Engineer: The target is an ABC transporter from Hyphomicrobiales, possibly just one domain of it.

Target sequence: MLAASPLVLAGCILITPPPARTFDLSAPVGIGNLRGNAGQILIVEPSALQALDGRGIVVRPGPSELNYFPGAQWADRLPRLLQSKMQESFESTGRAKAIGKPGDGLVIDYQILSSLRAFEFDGLLQTAKVAISIKIVDDRSGSVVASKEFSADAISASQNVEDVVFALDEAMDDVIIDIVRWSLRRL

Starting minibinder: MEEAKRYYKEFLEEGDQEGRREFIRKMIFIGLVKNKEEFDKGFENAQFRQLFKIWYLRRKRRRNQ

Analyst: All structures and binding outcomes here are computed, not measured.

Engineer: What does F29N do in the binder's second helix?

Analyst: It gives a far better predicted binder and becomes the baseline. The phenylalanine lies against the target's loop at D24, L25 and S26. Asparagine stays against D24 and hydrogen-bonds to its backbone, suggesting that this loop suits a compact polar partner more than a large ring.

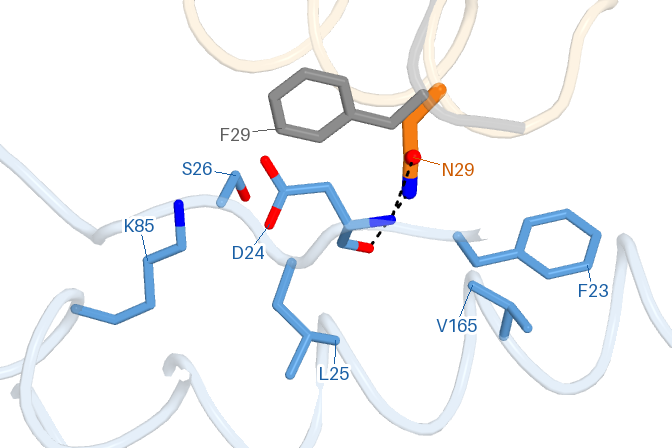
F29N near the target's D24, L25 and S26, with the old side chain gray, the new one orange and target residues blue. Each close-up shows one of several predicted models, with close polar atoms joined by dashes; the text goes by what most predictions agree on, which may be fewer bonds.

Engineer: What about E18P+Q50H?

Analyst: Predicted binding is about the same, so the baseline stays. Before and after, position 18 only grazes the target's V29, and position 50 its A157. Neither appears to contribute much. The binder's R62 gains a backbone hydrogen bond with target R181, to no evident benefit.

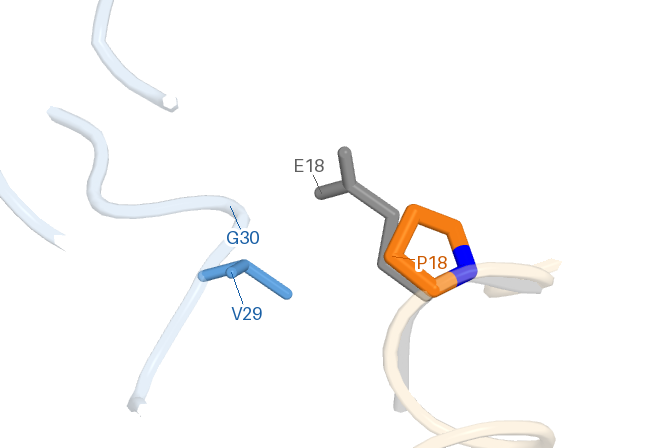
E18P beside the target's V29 and G30.

Engineer: How does F23L+R25K fare?

Analyst: This variant is much less likely to bind, by the model, and cannot be placed reliably on the target. In the baseline, the binder's F23 rests against target F166, while R25 just brushes target S26 and A27. Losing the aromatic ring may matter, but the paired substitutions cannot be separated.

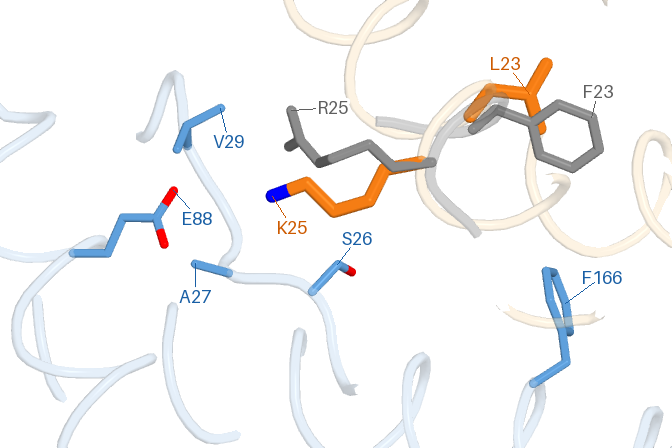
F23L+R25K laid onto the baseline pose, near the target's S26, A27 and F166.

Engineer: And E18D+K26L?

Analyst: It is a far poorer predicted binder, with no trustworthy placement. The binder's K26 hydrogen-bonds to target S26, leans on F166 and forms salt bridges with D169, E170 and D173. Leucine offers that acidic patch neither charge nor hydrogen bonds. Since position 18 tolerates proline in the earlier pair, K26L is the likelier cause.

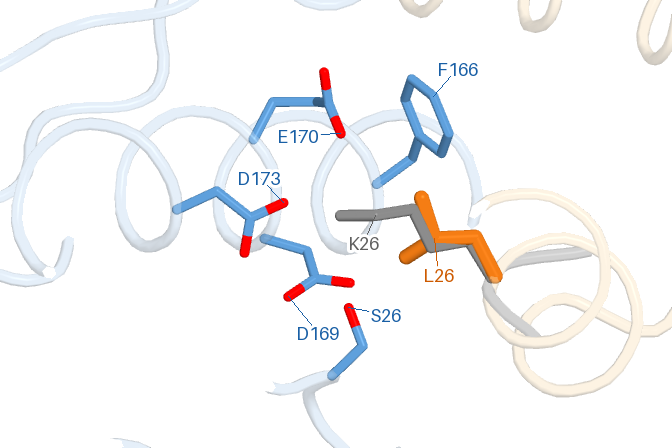
K26L laid onto the baseline pose, among the target's S26, F166, D169, E170 and D173.

Engineer: What happens with Q50M+W55G, in the binder's fourth helix?

Analyst: The pair is predicted to destabilize the complex severely. The binder adopts a different pose, with M50 against target L42, V44 and P102 instead of near A157. W55 lightly touches target F166 and E170, whereas glycine keeps no steady contact. Glycine could weaken the helix, or methionine could favor the other site.

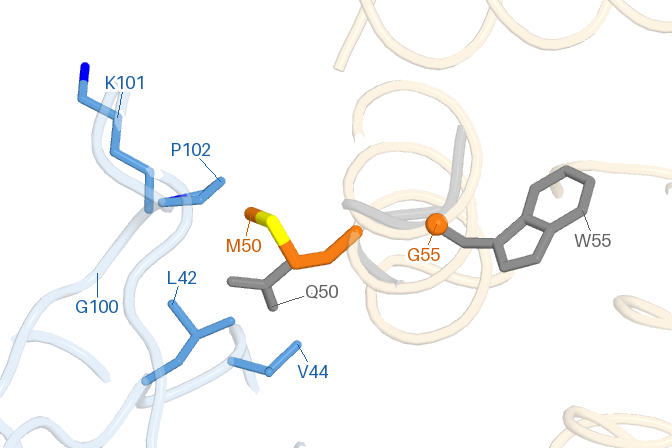
Q50M+W55G with the old binder laid onto the new pose, near the target's L42, V44 and P102.

Engineer: Where does E22H+R59Y come out?

Analyst: It is predicted to stabilize the complex, and both substitutions join F29N in the baseline. E22 puts a negative charge near the target's E170 and D173. Histidine removes that repulsion, hydrogen-bonds to target S26, D173 and the A27 backbone, and touches V29. Y59 also meets V29, where arginine has no steady contact, and the binder's I54 settles against target F166. Either substitution or both could supply the gain.

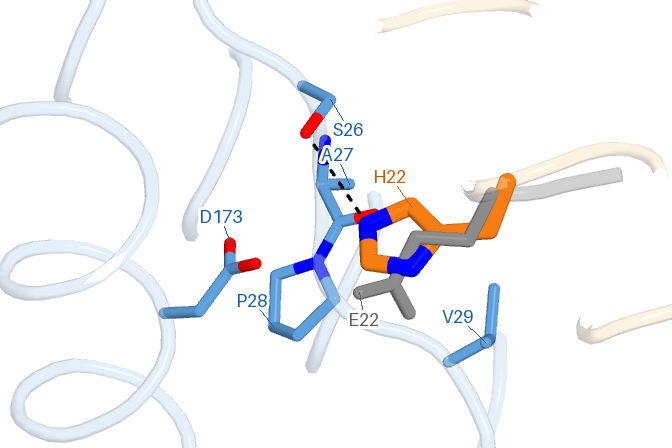
E22H among the target's S26, A27, V29 and D173.

Engineer: What does I30V+L51I do?

Analyst: It makes a much poorer predicted binder. V30 keeps the isoleucine's contacts with target F23, E162 and V165, adding F166 and a backbone hydrogen bond with R21. I51 still meets F166. However, the binder's H22 and K26 lose their hydrogen bonds to target S26, and I54 leaves F166. Altered shapes may shift the helices, though the contacts hardly explain so large a drop.

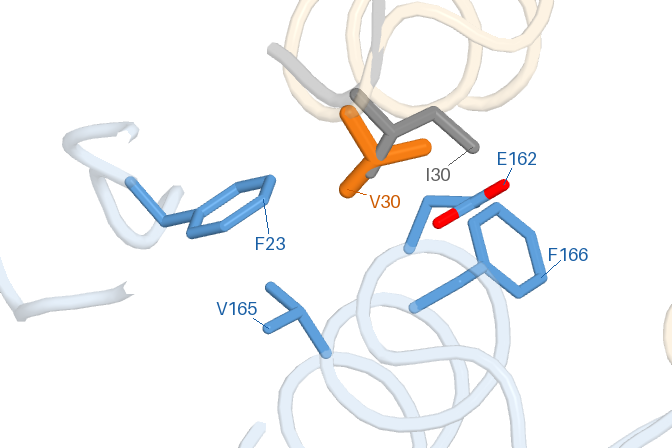
I30V beside the target's F23, E162, V165 and F166.

Engineer: And I30A+Y59F?

Analyst: By the model, this variant is far less likely to bind. Alanine touches target V165 and F166 but no longer reaches F23 or E162, and F59 only skims V29. The hydrogen bonds from binder H22 to target S26 and from N29 to D24 also disappear. An underfilled space at position 30 is plausible, but the missing tyrosine hydroxyl may contribute.

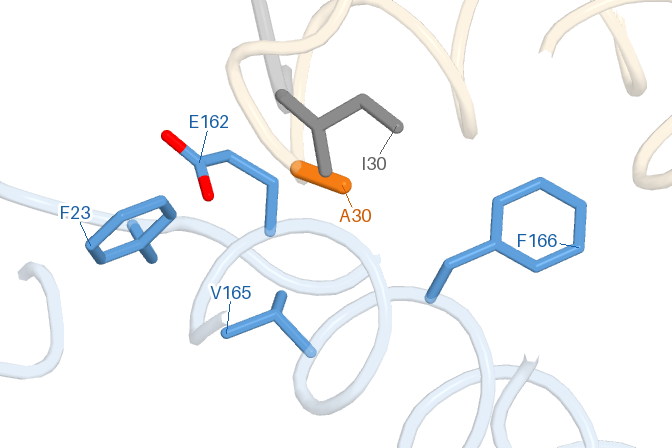
I30A near the target's F23, E162, V165 and F166.

Engineer: What about F39L, in the third helix?

Analyst: It is an equally good predicted binder, and the baseline stands. Neither side chain makes steady contact with the target, which probably explains the indifference.

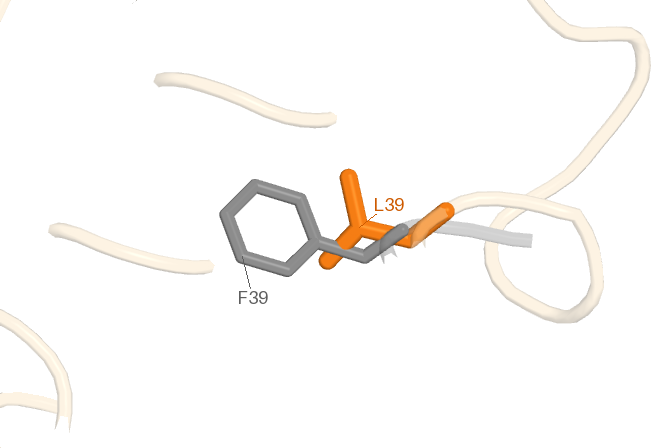
F39L, with no target residue close enough to be drawn.

Engineer: How about Q65S, at the binder's C-terminus?

Analyst: The predicted stability of the complex is essentially unchanged, so it is not kept. Glutamine brushes target D178 and R181, while serine hydrogen-bonds to R181. Such a bond may be worth little at a flexible chain end, where water competes for it.

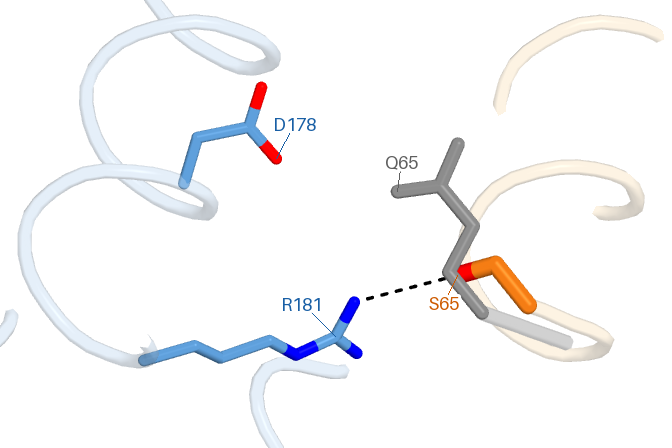
Q65S near the target's D178 and R181.

Engineer: What does L51T do alone?

Analyst: It is predicted to destabilize the complex. Threonine still touches target F166 and adds a hydrogen bond to D163, but binder I54 loses F166, and H22 and K26 lose their bonds to target S26. As with I51, a side chain that branches close to the backbone may fit less well than leucine.

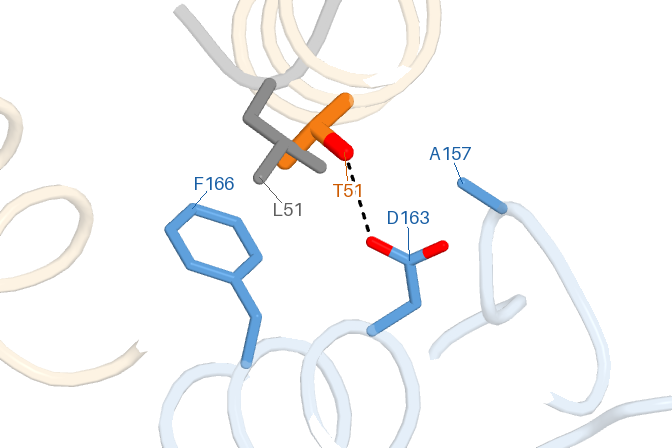
L51T beside the target's A157, D163 and F166.

Engineer: What happens with N29R?

Analyst: The result is a far poorer predicted binder. Arginine forms a salt bridge with target D24 but gives up the hydrogen bond to its backbone, and neighboring binder I30 loses target E162 and V165. Like the original phenylalanine, arginine may be too bulky here, even with a complementary charge.

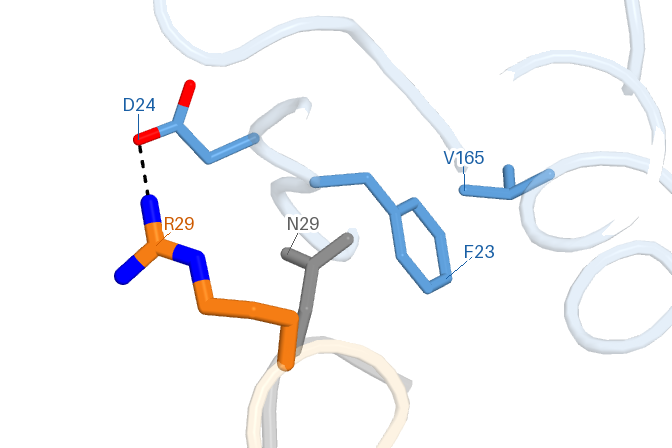
N29R near the target's F23, D24 and V165.

Engineer: And H22V+R63Y?

Analyst: This pair is less likely to bind, by the model. Valine loses the histidine's hydrogen bonds to target S26, A27 and D173 and scarcely reaches V29. Y63 hydrogen-bonds to the V29 backbone and lies against I177, where arginine merely skirts G30 and R181. Those additions apparently cannot make up for the lost histidine, though neither substitution is isolated.

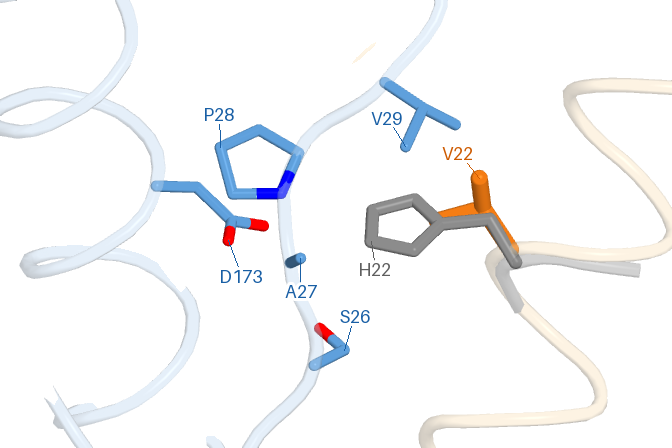
H22V among the target's S26, A27, V29 and D173.

Engineer: How does E18I+R58M compare?

Analyst: It is a poorer predicted binder. I18 extends the contact with target V29 to G30. M58 still lies along target A154 and E170, but lacks the arginine's salt bridges to E170 and D174 and its hydrogen bond to the D153 backbone. Losing that charged group is the likelier explanation.

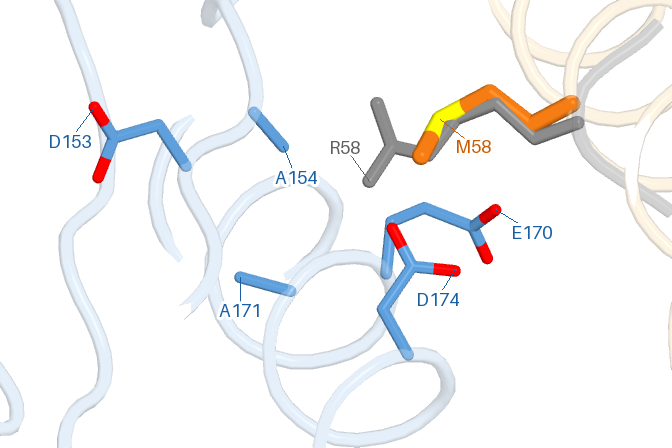
R58M near the target's D153, A154, E170 and D174.

Engineer: What about R62F?

Analyst: On its own, it is predicted to make the complex less stable. R62 forms salt bridges with target E170, D173 and D174 and rests against I177. Phenylalanine touches G30, I31, I177 and R181 but cannot pair with the acids. Charge seems to matter more here than added nonpolar contact.

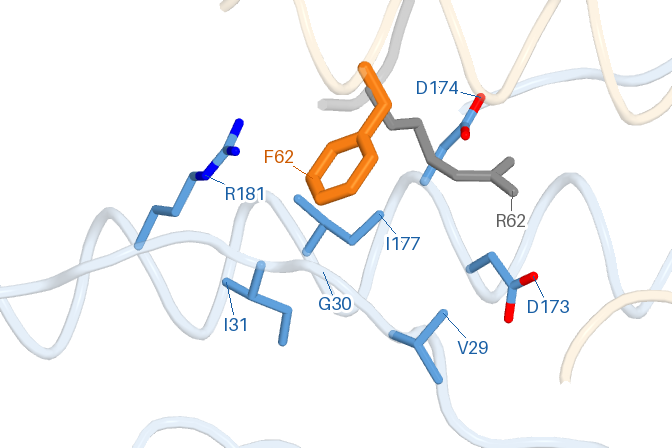
R62F among the target's G30, I31, D173, D174, I177 and R181.

Engineer: What does E18L+K26Y give?

Analyst: A far poorer predicted binder, whose position on the target is uncertain. Binder E18 only lies against target V29, whereas K26 engages D169, E170 and D173. Tyrosine is bulky and uncharged. The resemblance to the K26L variant points to the lysine, although both variants also alter position 18.

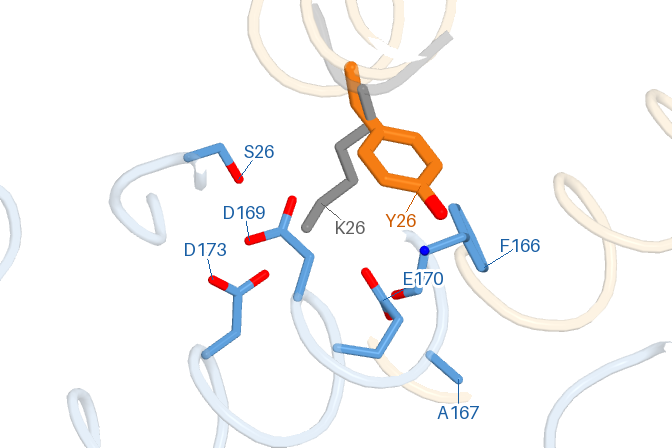
K26Y laid onto the baseline pose, near the target's S26, F166, D169, E170 and D173.

Engineer: And Q47R+L51N?

Analyst: The model makes this variant less likely to bind. R47 turns a hydrogen bond with target D163 into salt bridges with E162 and D163, and N51 hydrogen-bonds to D163 while still touching F166. Yet binder I54 again leaves F166, and K26 loses its bond to target S26. This echoes L51T and suggests that leucine's nonpolar fit outweighs extra polar bonds, leaving the effect of Q47R unknown.

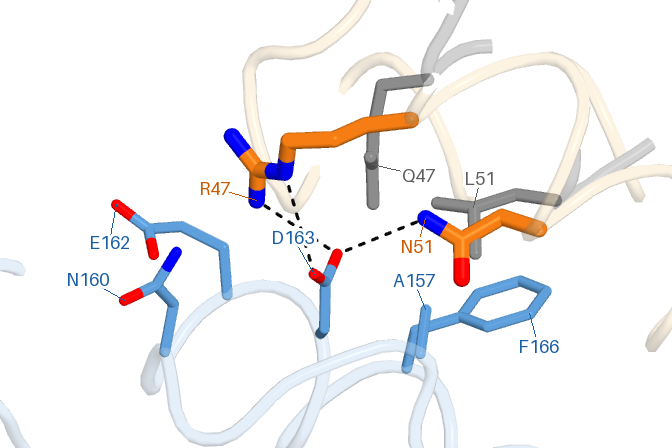
Q47R+L51N near the target's E162, D163 and F166.

Engineer: What happens with F23Y+R58Q?

Analyst: A large destabilization of the complex is predicted. The binder's Y23 sits more closely against target F166 than the phenylalanine does, but Q58 hardly reaches E170 and D174, losing the salt bridges and the bond to D153. Binder N29 also loses its bond to target D24. As with R58M, the missing charge is suspect, though F23Y may share responsibility.

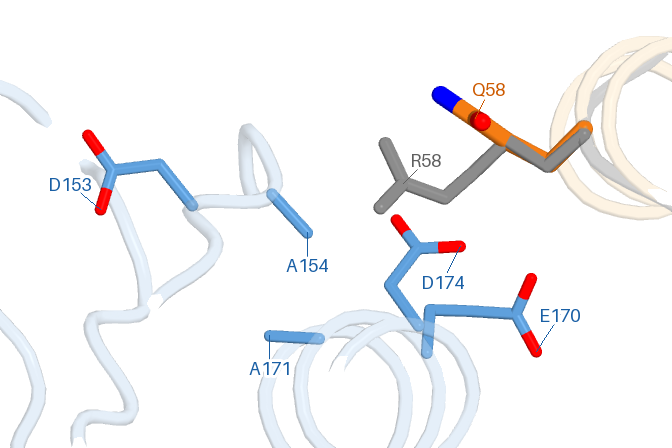
R58Q near the target's D153, A154, E170 and D174.

Engineer: Which design is best overall?

Analyst: The one carrying E22H+F29N+R59Y. It is a far better predicted binder than the start, with a confidently modelled interface.

Final sequence: MEEAKRYYKEFLEEGDQEGRRHFIRKMINIGLVKNKEEFDKGFENAQFRQLFKIWYLRYKRRRNQ

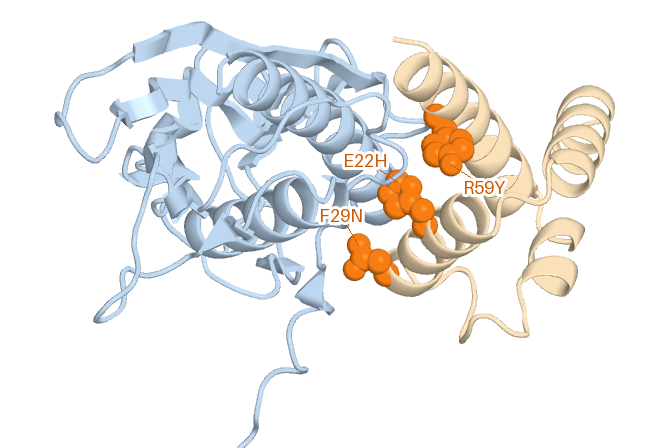
The whole final complex, with the target pale blue, the binder pale orange and side chains that differ from the start as orange spheres.

Engineer: So what does this target want from a binder?

Analyst: The predictions favor long, positive side chains at binder positions 26, 58 and 62, facing the target's acidic D169, E170, D173 and D174. Every variant that neutralizes one of them is a poorer predicted binder, though only R62F isolates the effect.

They also favor nonpolar cover for target F166, from binder M27, L51 and I54, with I30 against target F23 and V165. Shape appears to count, since even the conservative pair I30V+L51I fares badly. Binder F23 and W55 are safest retained, although their individual roles are unresolved.

Along the target's loop from D24 to V29, the preference is for a compact hydrogen-bonding asparagine at binder position 29, and for histidine at 22 together with tyrosine at 59. Positions 39 and 65 tolerate the substitutions tried.

The predictions argue against bulk at position 29, smaller or polar residues at 30 and 51, and probably a negative charge at 22. An added hydrogen bond or salt bridge offers no predicted gain in these variants when the surrounding fit suffers.